The target is a MalT-like TPR region domain-containing protein from Bilateria.

Target sequence: MYNLVHNFIRTLSLAEELGDAAVEAQACYSLGNTYTLLREYRVAEEYHARHLAAARRLQDRVGEGRACWSLGNAHAALGNHEKALYFANEHYNISKEVSFVQDGAPVA

Starting nanobody, numbered sequentially along the chain: EVQLVESGGGLVQAGGSLRLFCAASGFTFSDYGMAWLRQAPGKRREWVALIYPAGITIYADSVKDRFTISRDNAKNTVSLQMNSLKPEDTAIYFCARDKYFTGLLWGQGTQVTVSS

A model of the two together, with the target as the first chain:
């Protein structure tokens, strides 16, 4: 876990220096998920918010949905109920827009 | 192996109530968002209700204030209380999971039929 976080932080720093929004988005997504597993929801929220911004710059609507799901979850864990509901609604709206249900699958 | 097993479906008169249950296994239940989906005859599968790991809920407009999703992380169960049922609620109802918007997996479903 610790070495993984260091590698993602190095990747993020390089992506920002090089202006590579796609790598930046991926690093923020990974860091946000890692800090969620560590129960560090304030840090996770910060990375998920950066992921959302990067996904918007990339016009990556699926990435925006991932960020919104994660922000809704993080804010709920932090007790920020209004923000949690806002991002949960955004996730729901994006899921309909990108036909997320239709792209799912039954359990085996 | 992931399993999602729905139960509680059946035939009910309009205005009636039903409670659906979903038993989940094969994954860390408390890490996942859970949902109910439904598919009416001739229609696409659609969202009914979502519940996040931390308990925030979202409902489709058509069921808001009539349906209540809940979860029990100790028992790995999700339920859907359906009140004031209407014939248009007739569908196969599926329990589903999602984590980080990476793809829904759903169970075999349980039939709900609402007669007038």
């Amino acid at each position: 876990m610790y070495n993984l976080v260091h590698n993602f932080i190095r990747t993020l720093s390089l992506a920002e220096e090089l202006g590579d929004a796609a790598v930046e988005a991926q690093a923020c997504y990974s860091l946000g998920n890692t800090y969620t597993l560590l129960r560090e929801y304030r840090v996770a929220e910060e990375y998920h918010a950066r992921h959302l911004a990067a996904a918007r710059r990339l016009q990556d609507r699926v990435g925006e949905g991932r960020a919104c799901w994660s922000l809704g979850n993080a804010h709920a864990a932090l007790g920020n109920h209004e923000k949690a509901l806002y991002f949960a609604n955004e996730h729901y709206n994006i899921s309909k827009e990108v036909s997320f249900v239709q792209d799912g699958a039954p359990v085996a | 192996e992931v399993q999602l097993v729905e139960s509680g479906g059946g035939l009910v008169q309009a205005g009636g109530s039903l409670r659906l249950f979903c038993a989940a296994s094969g994954f860390t239940f408390s890490d996942y968002g859970m949902a109910w989906l439904r598919q009416a005859p001739g229609k696409r599968r659609e969202w009914v209700a979502l519940i996040y790991p931390a308990g925030i809920t979202i409902y489709a407009d058509s069921v808001k204030d009539r349906f209540t999703i809940s979860r029990d992380n100790a028992k790995n169960t999700v339920s859907l209380q359906m009140n004031s049922l209407k014939p248009e609620d007739t569908a196969i109802y599926f329990c589903a999971r999602d984590k980080y918007f990476t793809g829904l997996l759903w169970g075999q479903g349980t039939q709900v039929t609402v007669s007038s």

All structures and binding effects described here are predictions drawn from computer-built interfaces, not measurements.

## Variant 1: Tyr52 and Asp98

The first variant combines Tyr52 to Phe in CDR2 with Asp98 to Ile in CDR3. Tyr52 lies against target Trp69, Gly72, Asn73 and Ala88 and hydrogen-bonds to His91, while Asp98 touches target Phe100. Predicted affinity decreases sharply. Phe52 lacks the hydrogen bond, Ile98 contacts Trp69 instead, and binder Phe101 loses part of its packing. Either replacement could be responsible.

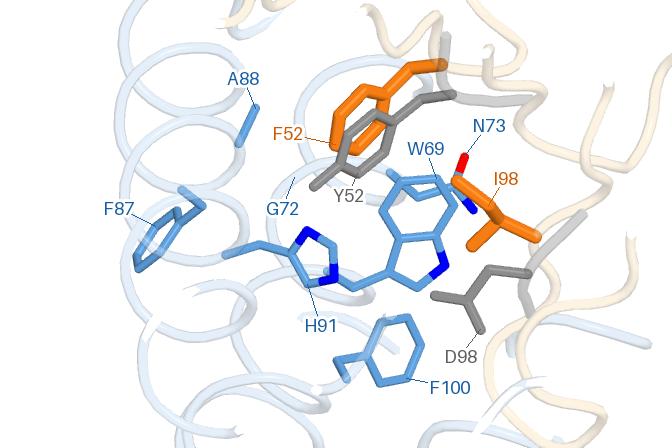
Tyr52 to Phe and Asp98 to Ile near target Trp69, His91 and Phe100, with old side chains gray, new ones orange and target residues blue. These views use one predicted model apiece and draw its polar contacts as dashes; a bond that most other predictions lack is treated as absent in the text.

## Variant 2: Leu104

Leu104 to Gln alters a CDR3 residue that rests on target Phe100 and Val101 and forms a backbone hydrogen bond with Ala105. The replacement is predicted to be strongly deleterious. Gln104 holds no lasting contact, the nanobody shifts, and framework contacts with target Val101, Gln102 and Val107 are lost. A polar amide probably suits this hydrophobic patch poorly.

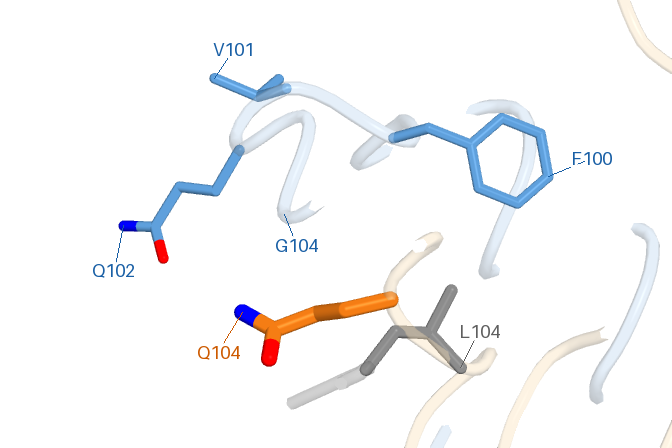
Leu104 to Gln beside target Phe100 and Val101.

## Variant 3: Ile56

In CDR2, Ile56 to Arg replaces a side chain that covers target Ala76 and Ala84. The variant comes out far behind in the prediction, with no reliable binding geometry. A long, charged residue is plausibly a poor partner for these small nonpolar ones.

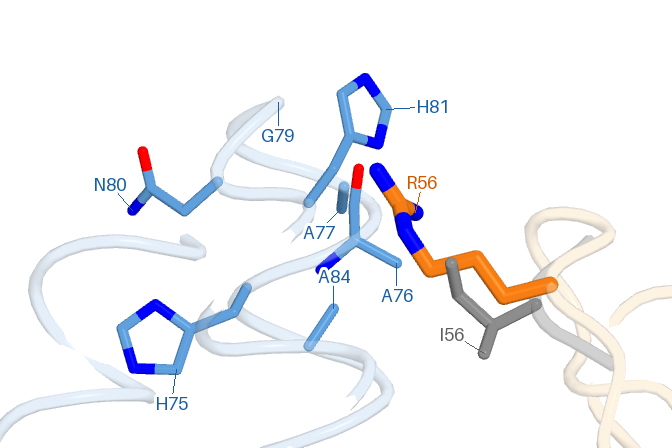
Ile56 to Arg, overlaid on the parent's pose, near target Ala76 and Ala84.

## Variant 4: Tyr100

Tyr100 to Leu changes a CDR3 residue in contact with target Asn33 and Trp69. Predicted binding is reduced. Leucine reaches the same partners, so the contacts alone do not explain the loss.

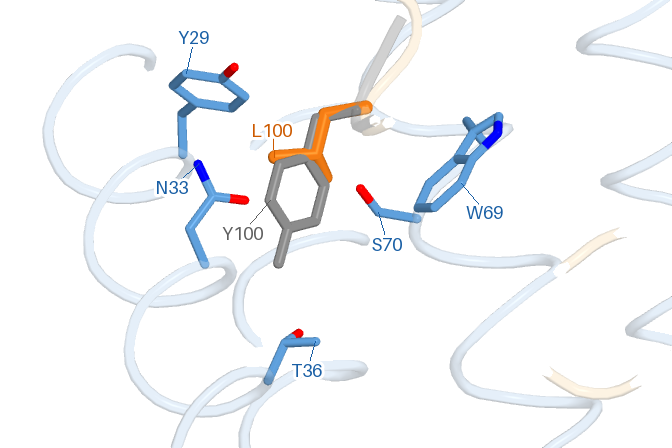
Tyr100 to Leu beside target Asn33 and Trp69.

## Variant 5: Tyr100

Tyr100 to Asp removes the same ring from target Asn33 and Trp69. Predicted affinity increases, and this variant becomes the parent. Asp100 still touches Trp69, hydrogen-bonds to target Tyr29, and bonds through its backbone to Arg66. A short polar side chain able to engage Tyr29 seems to suit this site better than a bulky one.

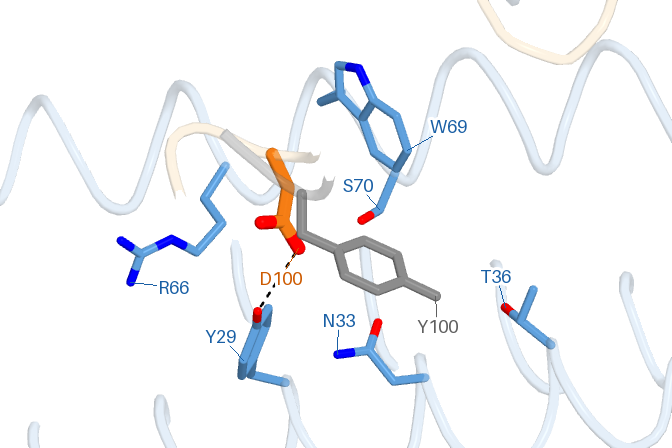
Tyr100 to Asp among target Tyr29, Arg66 and Trp69.

## Variant 6: Asp31 and Asp100

Asp31 to Glu in CDR1 accompanies Asp100 to Thr. Asp31 only grazes target Trp69, whereas Asp100 engages Tyr29, Arg66 and Trp69. The variant is a better predicted binder, and both replacements are carried forward.

The longer Glu31 reaches target Leu37, and Thr100 gives up Arg66 but keeps the Tyr29 hydrogen bond. New hydrogen bonds join binder Arg44 to target Gln102 and the binder's Ala54 backbone to target Asn73. Neither replacement can be credited alone, although a negative charge at position 100 appears dispensable.

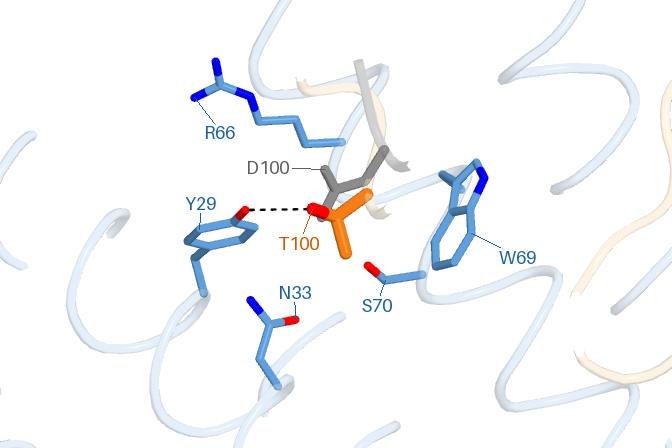
Asp100 to Thr near target Tyr29, Arg66 and Trp69.

## Variant 7: Thr57

Thr57 to Ile affects a CDR2 residue that just brushes target Leu85. The variant comes out behind in the prediction. Isoleucine remains equally peripheral, and binder Ala54 loses contact with target Ala77, but the cause is unclear.

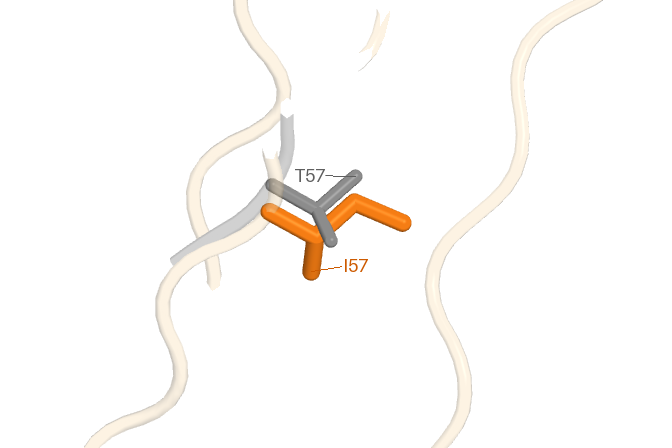
Thr57 to Ile, with no target residue close enough to draw.

## Variant 8: Thr57 and Lys99

Thr57 to Met is paired with Lys99 to Phe in CDR3. The original residues make only marginal contact, with target Leu85 and Trp69 respectively. Predicted binding is greatly reduced, and the model cannot place the nanobody with confidence. The parent's contacts do not account for this, and the two effects cannot be separated.

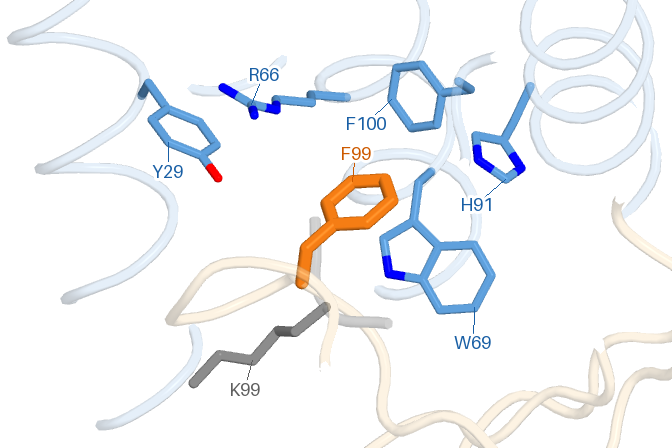
Lys99 to Phe near target Arg66, Trp69 and His91.

## Variant 9: Leu104

Leu104 to His puts an imidazole ring where leucine meets target Phe100 and Val101. This is a much poorer predicted binder, for which no dependable pose emerges. As with glutamine, polarity or altered shape may disrupt the nonpolar fit.

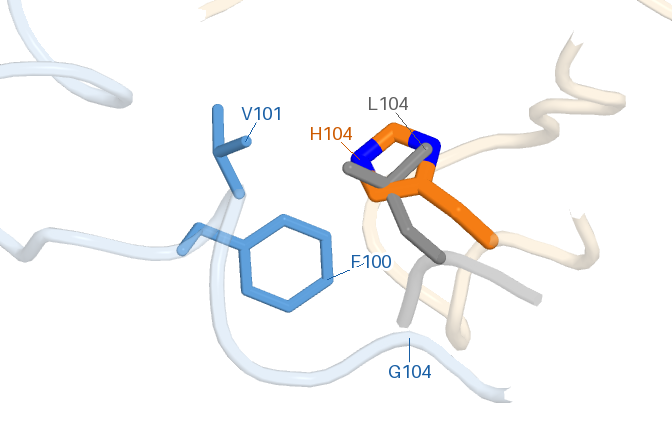
Leu104 to His beside target Phe100 and Val101.

## Variant 10: Tyr52

Tyr52 to Phe now appears alone. In this parent, the tyrosine contacts target Trp69, Asn73, Ala88 and His91, hydrogen-bonding to the last. The replacement is predicted to be deleterious. Phe52 retains only Trp69 and Ala88, and although binder Asp98 picks up a hydrogen bond to His91, other contacts loosen. The hydroxyl probably helps seat CDR2 on the target.

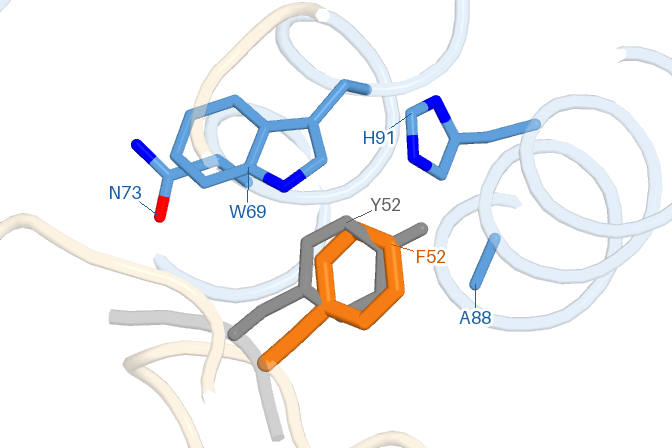
Tyr52 to Phe among target Trp69, Asn73, Ala88 and His91.

## Variant 11: Pro53 and Leu104

This variant joins Pro53 to Ile in CDR2 with Leu104 to Ile. The proline sits against target Trp69 and Asn73, and the leucine against Phe100 and Val101. Predicted affinity decreases steeply, and the binding arrangement becomes uncertain. Losing proline's rigidity or moving leucine's branch point could each contribute.

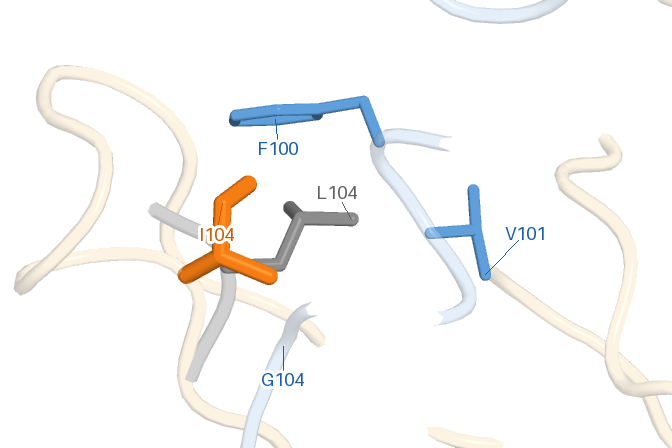
Leu104 to Ile, overlaid on the parent's pose, near target Phe100 and Val101.

## Variant 12: Thr100

Thr100 to Trp replaces the residue that hydrogen-bonds to target Tyr29 and touches Trp69. The result is a poorer predicted binder. Tryptophan spreads across target Asn33, Leu37 and Trp69 but leaves Tyr29, suggesting that extra packing does not make up for the hydrogen bond.

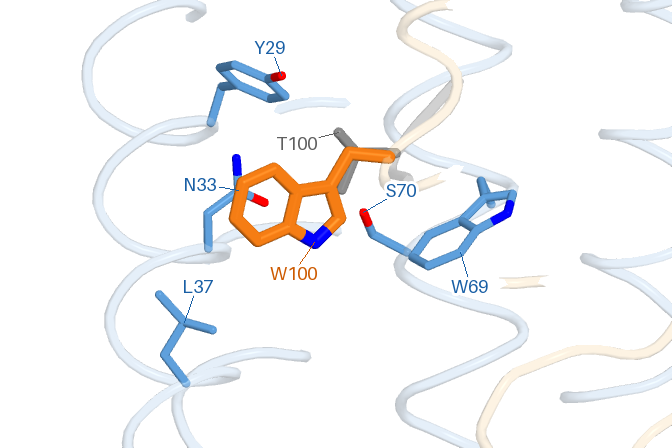
Thr100 to Trp among target Tyr29, Asn33, Leu37 and Trp69.

## Variant 13: Leu50

Leu50 to Ser changes a CDR2 residue that leans on target Tyr92. Predicted binding is markedly reduced. Serine makes no persistent contact, and nearby binder Trp47 loses both its hydrogen bond to target Ser95 and its contact with Phe100. The small polar side chain probably leaves a gap in the interface.

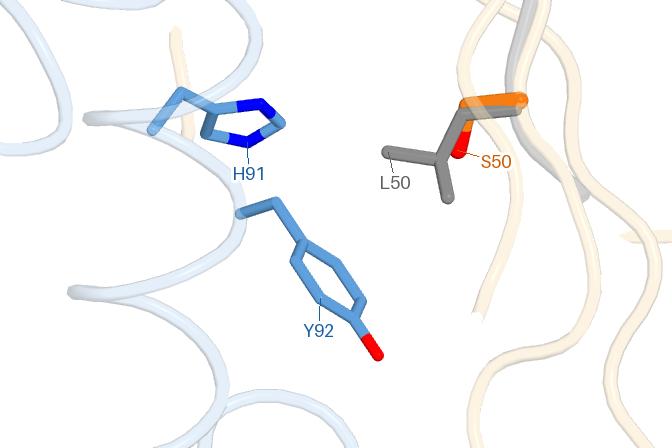
Leu50 to Ser near target His91 and Tyr92.

## Variant 14: Tyr59

Tyr59 to Val concerns a CDR2 residue in glancing contact with target Tyr92. Predicted affinity decreases. Valine's contact is similarly slight, and binder Arg44 loses its hydrogen bond to target Gln102. Any link between these changes is presumably indirect.

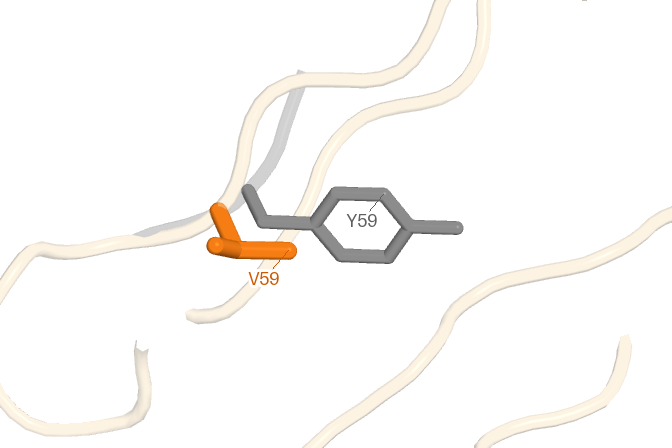
Tyr59 to Val, with no target residue near enough to show.

## Variant 15: Leu104

Leu104 to Val shortens the side chain facing target Phe100 and Val101. The replacement is predicted to be severely deleterious and yields no trustworthy pose. Since valine is also nonpolar, the site seems to need leucine's length and shape as well as its hydrophobicity.

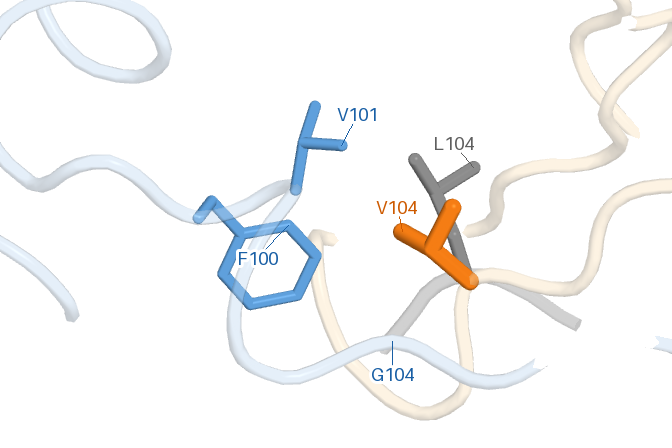
Leu104 to Val beside target Phe100 and Val101.

## Variant 16: Phe101

Phe101 to His alters the CDR3 ring nestled among target Val62, Gly65, Arg66, His91, Ile94, Ser95, Val98 and Phe100. The variant falls far behind in the prediction. Histidine hydrogen-bonds to His91 but loses Val62, Ile94 and Val98, and binder Thr100 no longer bonds to target Tyr29. The smaller, more polar ring probably fills this largely hydrophobic pocket poorly.

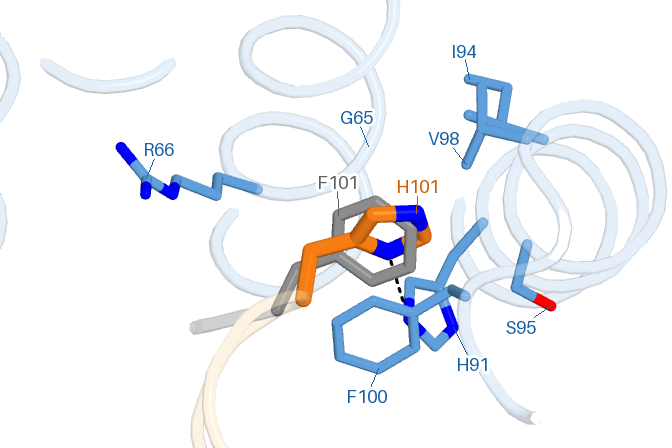
Phe101 to His among target Arg66, His91, Ile94, Val98 and Phe100.

## Variant 17: Pro53 and Thr100

Pro53 to Gln is combined with Thr100 to Tyr, which restores the starting residue. Both parental residues touch target Trp69; the proline also meets Asn73, and the threonine bonds to Tyr29. Predicted affinity decreases substantially. Gln53 keeps only Asn73, while Tyr100 returns to Asn33 and Trp69 without the Tyr29 bond. That loss fits the earlier results at position 100, but the proline's share is unknown.

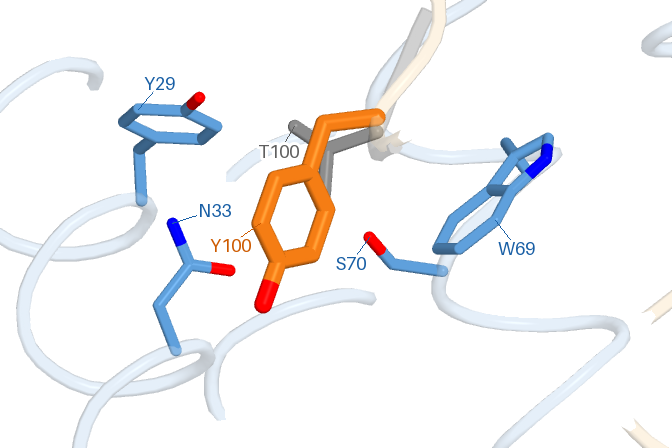
Thr100 to Tyr near target Tyr29, Asn33 and Trp69.

## Variant 18: Asp98 and Leu104

Asp98 to Thr and Leu104 to Ile change residues that both contact target Phe100, with the leucine also touching Val101. Together they are predicted to be highly deleterious. Thr98 scarcely reaches Phe100. Ile104 keeps Phe100 and the backbone bond to Ala105 but trades target Val101 for Gly104. This is consistent with a shape requirement at binder position 104, although isoleucine is never tested alone.

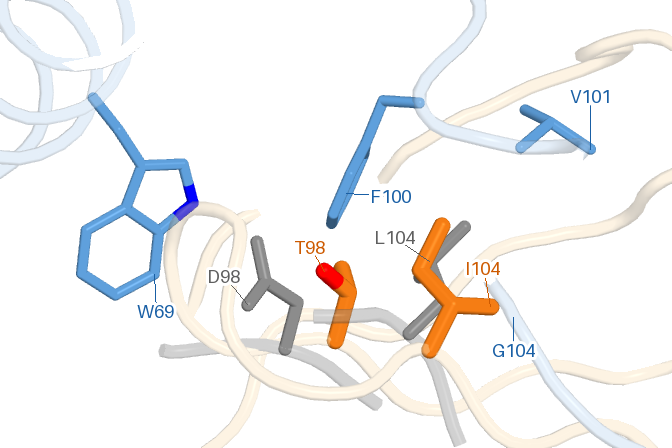
Leu104 to Ile and Asp98 to Thr near target Trp69, Phe100 and Val101.

## Variant 19: Leu50

Leu50 to Phe places an aromatic ring where leucine contacts target Tyr92. Predicted binding is improved, and the replacement is kept. Phe50 lies against target Trp69 and His91 instead. Binder Trp47 gains contact with His91 while losing Phe100, and binder Asp98 hydrogen-bonds to target Trp69. Taken with the serine result, this suggests a space best filled by a large hydrophobic side chain.

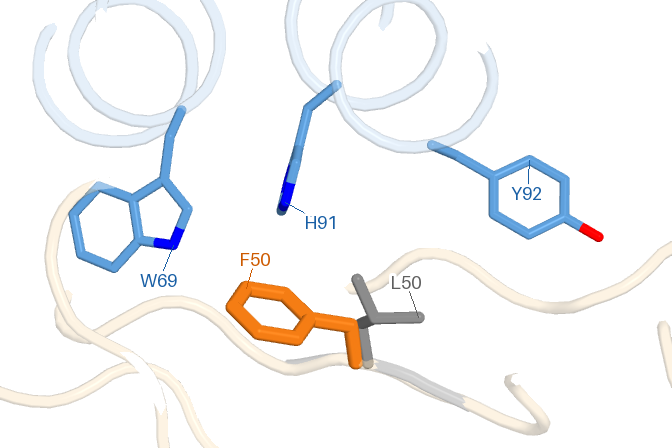
Leu50 to Phe among target Trp69, His91 and Tyr92.

## What the predictions favor

Variant 19 is the best design overall and a much better predicted binder than the starting nanobody. It carries Asp31 to Glu, Leu50 to Phe and Tyr100 to Thr.

Final sequence: EVQLVESGGGLVQAGGSLRLFCAASGFTFSEYGMAWLRQAPGKRREWVAFIYPAGITIYADSVKDRFTISRDNAKNTVSLQMNSLKPEDTAIYFCARDKTFTGLLWGQGTQVTVSS

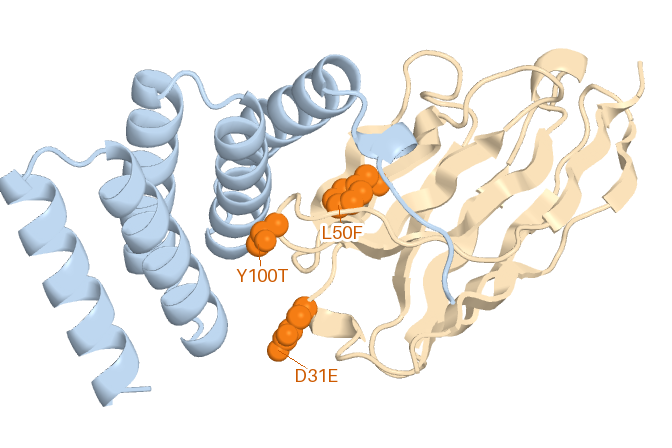
The final complex, with the target pale blue, the binder pale orange and side chains that differ from the start as orange spheres.

The predictions favor closely fitted hydrophobic residues at the heart of the interface: binder Phe101 in the pocket lined by target Val62, Ile94 and Val98, Leu104 against target Phe100 and Val101, and Phe50 against target Trp69 and His91. Binder Ile56 covers target Ala76 and Ala84. Framework residues Arg44, Arg45, Trp47 and Trp106 extend the interface along the target from His91 to Val107, though none is varied here.

The favored polar contacts are specific: the binder's Tyr52 hydroxyl bonds to target His91, and a short polar residue at binder position 100 bonds to target Tyr29. Glu31 is retained, but its separate contribution is unknown.

On the binder, the predictions argue against bulk at position 100, serine at 50, arginine at 56, histidine at 101 and even conservative replacement of Leu104. Pro53 and Asp98 are prudently kept, although they are changed only alongside other residues. Peripheral Thr57 and Tyr59 also call for caution, since replacing either reduces predicted binding despite their slight contact with the target.